The target is a cyclophilin-like fold protein from Bacillus nitratireducens, possibly a single domain of it.

Target sequence: MSNVLVKLKFENEEVIVRMENTPTAQDFLSLLPMKLTIEDYAGTEKISYLPRKLSVEGTPNGIEAKRGDFNYYAPWGNVAIFYHDFRFSKGLIKLGAIESGIEKLEHHTSNFEMVIEKVE

Starting minibinder: SQEQEIQDLKDMIDYNKNVRDLKLEAAKRAGGNSGLVRLLLSYAAGAQRRIVALKARLAEVEAQ

A model of the two together, with the target as the first chain:
């Protein structure tokens, strides 16, 4: 884990993500700030497509996702914020982890807007 | 590339098979909670529909 923090701002809520110190996480940070439309996927994760694919050089084949993970899914080119654990999936790459407030994201049932920015 | 697109489609199919299977397993564990069972089965059905669409797209790409 790194000391780089990102905040997810949506409606009247704010959630903090502690970022990994990896090339893929750095590439994600280079896109910030961003405004994204967040969708629910299958009652497991909140997703949004990024404006471009991230560098995946040097990343593992895949990971097992945990509740609170802030991940990237390379095949679709989307961020994926997990609020349930998910079995090993090829193409998943961890970008960071939510420190607190994952339940604030979990309770949304319809699409919503989110601003993502670095915490300086 | 065509090779990368084929691999991505295969990965996405496997991903959705995982979603389907996990939601079906959860539905079995939900037992007599009929509202929760229906919700979990709807997620599994959605994943199955995505698998079908992805397989059709994969066949198109492989035929190019």
């Amino acid at each position: 884990m790194s000391n780089v923090l990102v905040k997810l701002k949506f409606e009247n809520e704010e959630v903090i993500v502690r970022m990994e110190n990896t090339p893929t996480a750095q590439d994600f940070l280079s896109l910030l700030p961003m405004k994204l439309t967040i969708e629910d996927y299958a009652g497991t994760e909140k997703i949004s497509y990024l404006p471009r694919k991230l560098s995946v050089e040097g990343t593992p084949n895949g990971i097992e996702a945990k509740r609170g993970d802030f991940n990237y899914y390379a095949p679709w080119g989307n961020v994926a914020i997990f609020y349930h654990d998910f079995r090993f999936s090829k193409g998943l790459i961890k970008l960071g982890a939510i420190e607190s407030g994952i339940e604030k994201l979990e309770h949304h049932t319809s699409n919503f807007e989110m601003v993502i920015e670095k915490v300086e | 590339s065509q090779e990368q697109e084929i691999q991505d489609l295969k990965d996405m199919i496997d991903y959705n098979k995982n979603v389907r299977d996990l939601k079906l397993e959860a539905a079995k564990r939900a037992g007599g909670n009929s509202g929760l069972v229906r919700l979990l089965l709807s997620y599994a059905a959605g994943a199955q529909r995505r698998i079908v669409a992805l397989k059709a797209r994969l066949a198109e790409v492989e035929a190019q």

All structures and effects on binding here are computed, not measured, and reflect how a prediction model judges the interface.

Introduce Y15V+N18D and what you get is a large decline in predicted binding. In the starting design, Y15 on the binder's first helix hydrogen-bonds to target E45 and rests against target Y73 and F86, while binder N18 lies against target F86 and R87. The variant cannot be placed on the target with confidence. Valine lacks both the ring and the hydroxyl of tyrosine, a plausible cause, though the aspartate may contribute.

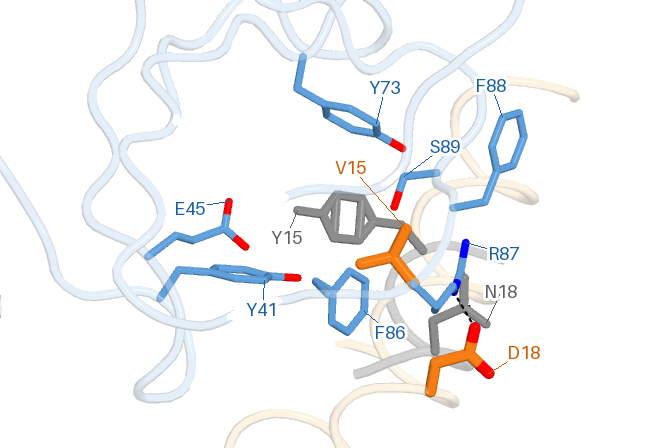
Y15V+N18D near target E45, Y73, F86 and R87, with old side chains gray, new ones orange and target residues blue. The close-ups each come from a single predicted structure, whose polar contacts are dashed; only those that persist from model to model count as bonds in the text.

What Y15V+K23R does to predicted binding is weaken it sharply, again leaving no reliable binding mode. Binder K23, further along helix 1, hydrogen-bonds to target T44 and the backbone of target A42 and G43. Arginine keeps the charge, but its broad, flat tip may not fit where lysine's compact amine does. Y15V is common to both designs so far, which casts suspicion on it without isolating it.

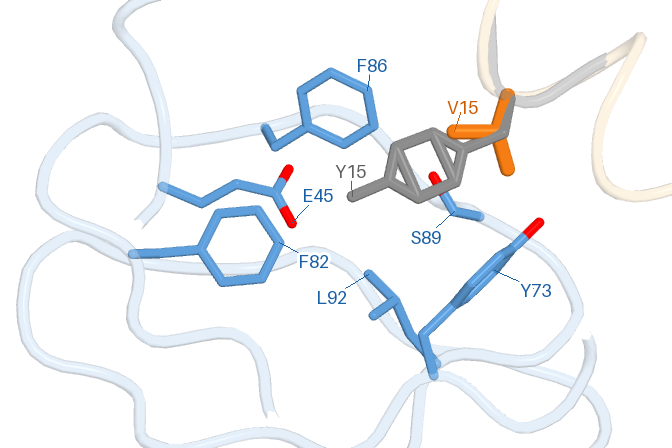
Y15V laid onto the starting design's pose, near target E45, Y73 and F86.

The Q7E+R50E variant should bind the target more tightly than the starting design, and it becomes the incumbent. Binder Q7 only grazes target K90, whereas E7 forms a salt bridge with it. On helix 2, binder R50 hydrogen-bonds to and leans on target Y41, and E50 gives up nearly all of that contact. The new charge pair may explain the gain, but the mutations are not separated. The arginine's hold on Y41 appears dispensable.

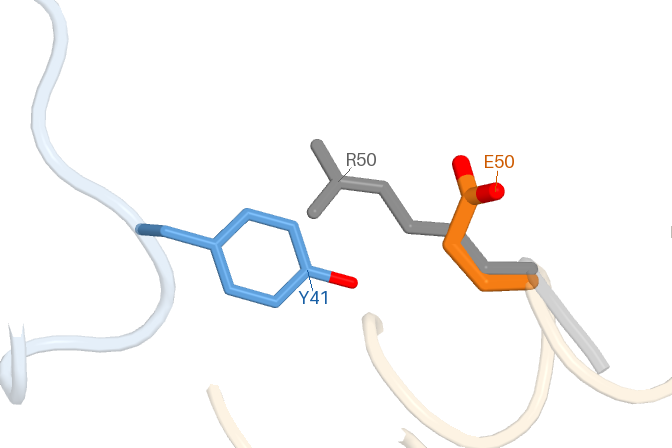
R50E beside target Y41.

In the computation, D8M+N18Y weakens binding severely, and no dependable complex emerges. Binder D8 sits against target P75 and, in the starting design, pairs with target K53, a salt bridge that methionine cannot make. At binder position 18, a bulky ring replaces a small amide beside target F86 and R87. Crowding there is possible, but either mutation could be responsible.

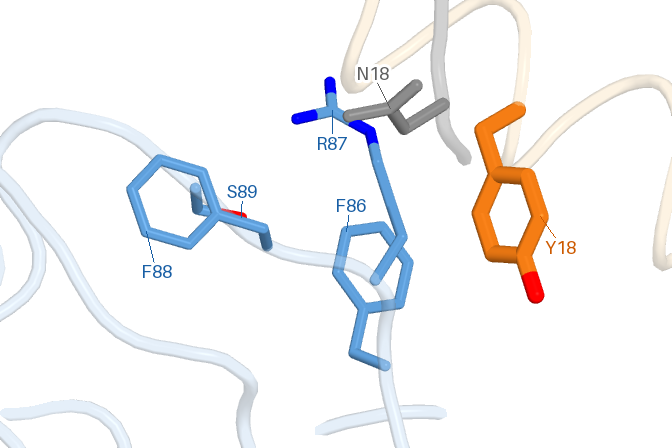
N18Y near target F86, R87, F88 and S89.

Introduce N16E+V19I and predicted binding improves, so both mutations join Q7E+R50E in the incumbent. Binder E16 keeps the hydrogen bond that asparagine makes to target Y41, and its longer side chain also lies against that residue. Binder V19 touches only target F86, while I19, one carbon larger, reaches target Y41 and A42 too. Binder N18 also gains a hydrogen bond to target S89. Together the mutations seem to fill the space around Y41 more completely without sacrificing polar contacts.

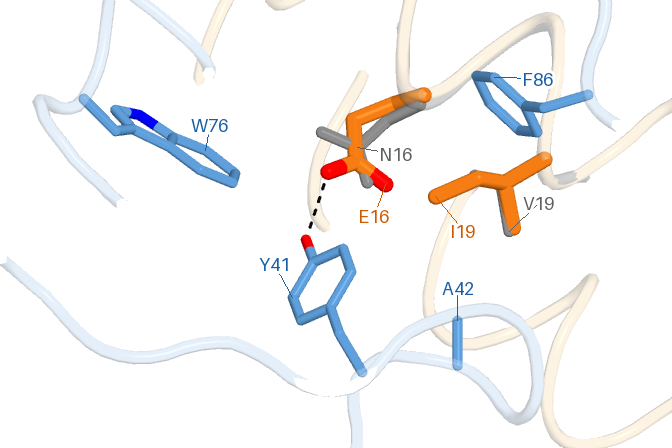
N16E+V19I among target Y41, A42, W76 and F86.

What D11N+K28R does to modelled binding is leave it about as is, and the incumbent stays. Binder N11, like D11, rests on target K90 and hydrogen-bonds to target Y73 through its own backbone, a bond that needs no particular side chain. The aspartate's charge thus seems to matter little here. Binder position 28, late in helix 1, makes no lasting contact with the target as either lysine or arginine.

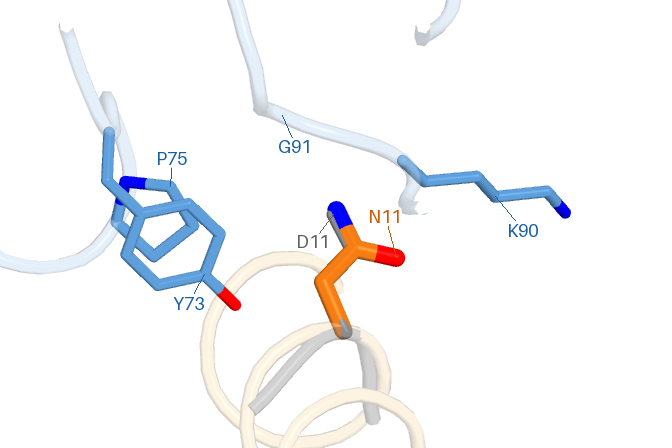
D11N near target Y73, P75, K90 and G91.

The E7R+K23P variant is expected to bind far less tightly than the incumbent, and its position on the target is uncertain. Binder E7 only brushes target K90 in the incumbent, but arginine would put a like charge near that lysine. Proline at binder position 23 removes the amine that bonds to target A42, G43 and T44, and it tends to disrupt a helix. That makes K23P the likelier cause, although it is not tested alone.

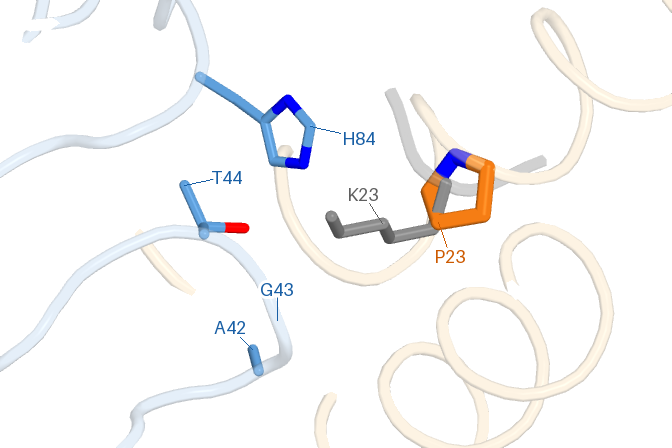
K23P laid onto the incumbent's pose, near target A42, G43 and T44.

D11W+N18Q is predicted to weaken binding. Binder W11 keeps the backbone bond to target Y73 and spreads from target K90 onto P75 and G91. In the incumbent, binder N18 hydrogen-bonds to target S89 and the backbone of target F88. The longer Q18 keeps the F88 bond and its contact with F86 and R87 but loses S89, and binder L22 slips off target R87. A poorer fit along this target loop may outweigh the extra surface that tryptophan covers.

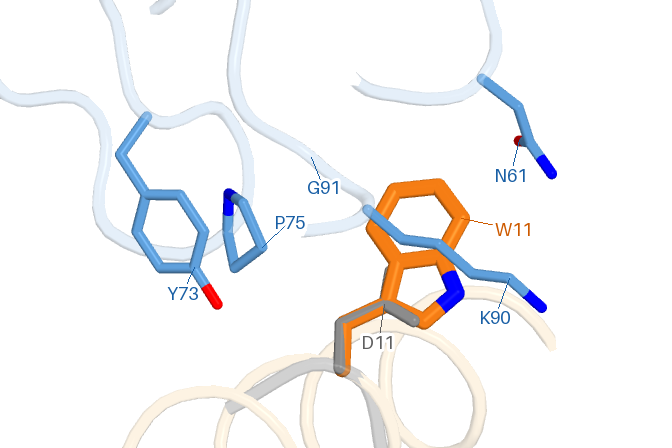
D11W near target N61, Y73, P75, K90 and G91.

Introduce E7Q+Y43F and what you get is no real shift in predicted binding, so neither is kept. Returning binder position 7 to glutamine removes an already marginal touch on target K90, which suggests that the salt bridge seen earlier is not essential to this incumbent. On helix 2, binder F43 covers target A42 and G43 just as tyrosine does, so the hydroxyl appears unnecessary.

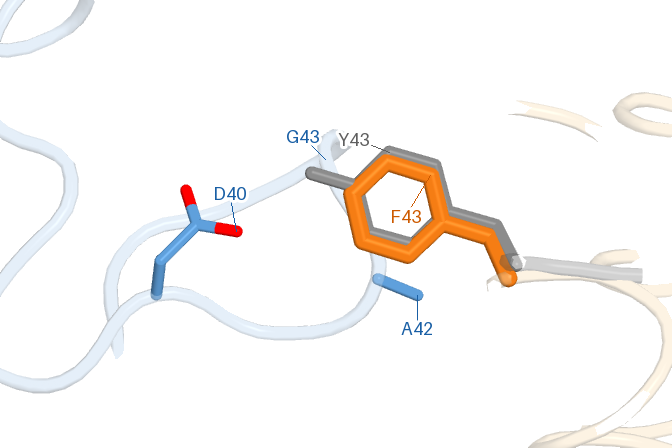
Y43F near target D40, A42 and G43.

What Y15Q+N18T does to computed binding is weaken it greatly, with no trustworthy pose remaining. In the incumbent, binder Y15 nestles among target E45, Y73, F86 and S89 and hydrogen-bonds to E45. Glutamine can form hydrogen bonds but offers no aromatic face. Threonine at binder position 18 is shorter than asparagine and branched, and may not reach target F88 and S89. The pair alters neighboring helix turns that both rest on target F86.

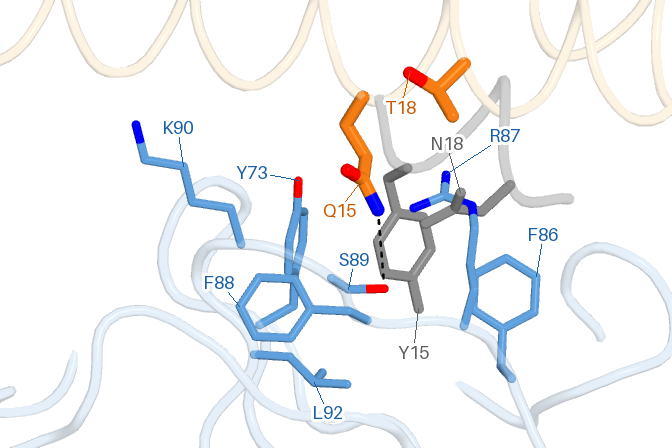
Y15Q+N18T near target Y73, F86, R87, F88 and S89.

The E16Q+Y43R variant should bind less tightly than the incumbent. Binder Q16 still hydrogen-bonds to target Y41 but no longer lies against it, giving up the contact that came with glutamate. Binder R43 still meets target A42 and G43, though a flexible, charged chain may cover these small residues less well than a ring. Either mutation could account for the decline.

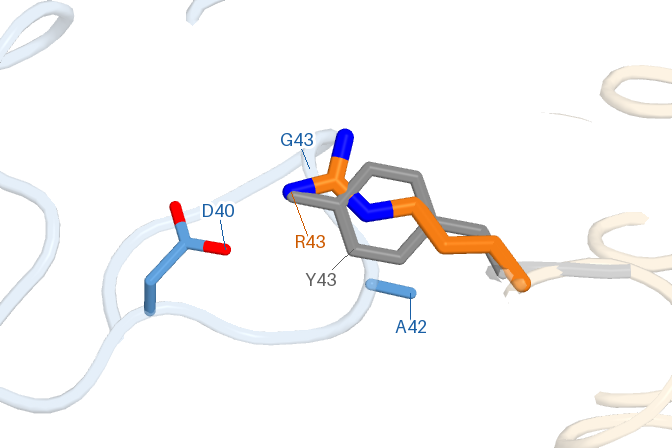
Y43R near target D40, A42 and G43.

In the prediction, M12V+Y43F leaves binding essentially unchanged, and the incumbent stands. Binder V12, on helix 1, touches target Y73, P75 and W76 just as methionine does, so a smaller nonpolar side chain seems sufficient for this aromatic and proline patch. Binder F43 again preserves the contact with target A42 and G43.

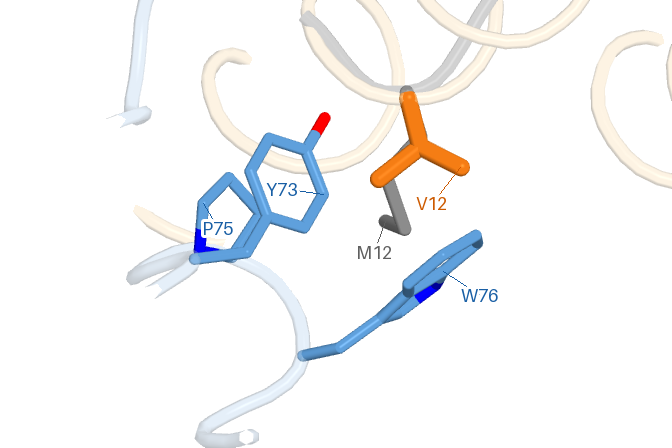
M12V against target Y73, P75 and W76.

Introduce D8L+Y43W and predicted binding declines. Locally little changes: binder L8 stays on target P75, and binder W43 on target A42 and G43. The differences lie elsewhere. Binder Y15 no longer presses on target E45, binder D21 loses its salt bridge with target R87, and binder L22 leaves R87 and picks up target H84. The larger ring may nudge the binder out of register, but the leucine cannot be excluded.

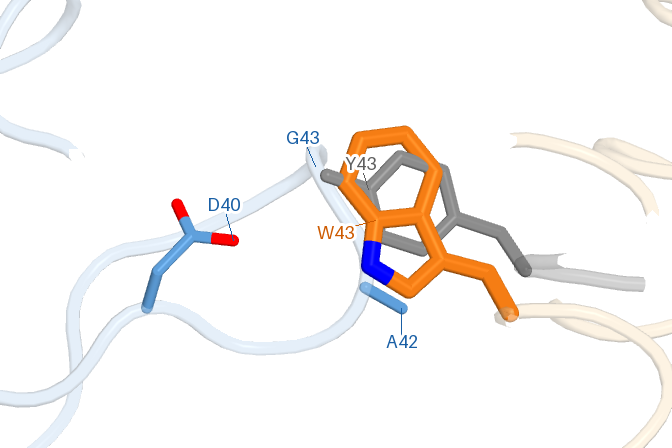
Y43W near target D40, A42 and G43.

What Y15E+E16D does to predicted binding is weaken it drastically, and the binder has no convincing placement. Glutamate at binder position 15 removes the ring from between target Y73 and F86 and brings a negative charge toward target E45. Aspartate at binder position 16 keeps the charge but shortens the reach toward target Y41. Every replacement of Y15 so far accompanies a large predicted loss, whatever the partner mutation.

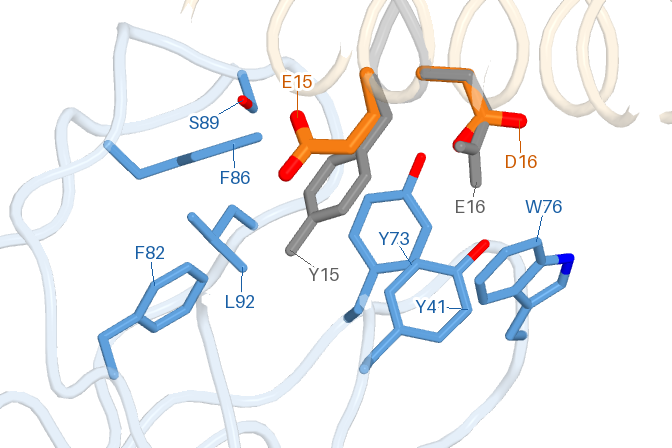
Y15E+E16D laid onto the incumbent's pose, near target Y41, Y73, W76 and F86.

The D11Y+I19L variant should bind about as well as the incumbent, which it does not replace. Binder Y11 retains the backbone bond to target Y73 and the contact with K90, extends over target P75 and G91, and hydrogen-bonds to target N61. Binder L19 meets target Y41, A42 and F86 as isoleucine does. However, binder Y15 eases away from target E45 and binder N18 loses its bond to target S89, so gains and losses may cancel. An aromatic at position 11 can evidently be accommodated, which points tentatively to N18Q in the earlier D11W+N18Q decline.

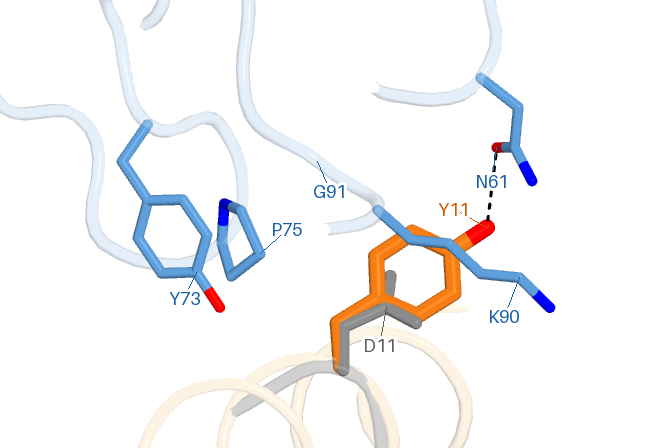
D11Y near target N61, Y73, P75, K90 and G91.

K28R+R29E is computed to leave binding much the same and is not carried forward. Neither binder position, both late in helix 1, engages the target consistently before or after mutation. That probably explains why even a charge reversal has so little effect.

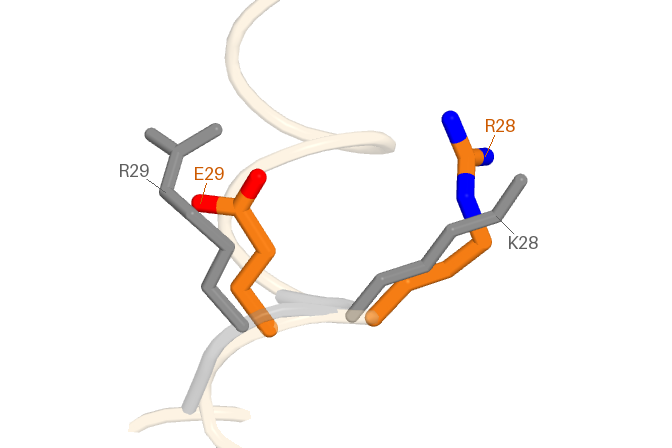
K28R+R29E, with no target residue close enough to be drawn.

The best design overall carries Q7E+N16E+V19I+R50E. It is predicted to bind far better than the starting design, with a confidently modelled interface.

Final minibinder: SQEQEIEDLKDMIDYEKNIRDLKLEAAKRAGGNSGLVRLLLSYAAGAQREIVALKARLAEVEAQ

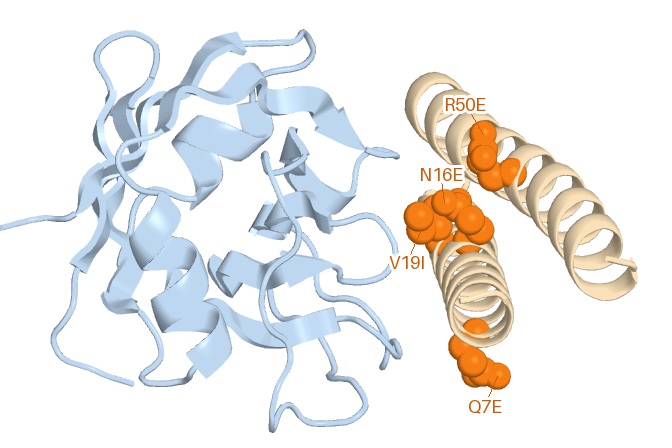
The final complex, with the target pale blue, the binder pale orange and side chains that differ from the start as orange spheres.

The predictions favor a helix laid across target Y41, Y73 and F86, with tyrosine at binder position 15 meeting Y73 and F86 and bonding to target E45. They favor asparagine at binder 18 for the target's F86 to S89 loop, and lysine at binder 23 for target A42, G43 and T44. Every design that changes one of these binder residues is predicted to bind worse, although always with a second mutation present. Around target Y41, the preference is for glutamate at binder 16 and isoleucine or leucine at 19. Target R87 is met by binder L22 and the acidic D21 and E25.

Elsewhere there is more latitude. Methionine or valine suits binder 12, tyrosine or phenylalanine suits 43, and 11 accepts aspartate, asparagine or tyrosine. Glutamates at binder 7 and 50 are favored as a pair, though 7 also tolerates glutamine, and 28 and 29 seem to matter little. The predictions argue against losing the ring at binder 15, altering the amide at 18 or putting proline at 23. More tentatively, they disfavor arginine or tryptophan at 43 and nonpolar replacements for D8. Added contacts at the edge appear to bring no benefit when the central ones loosen.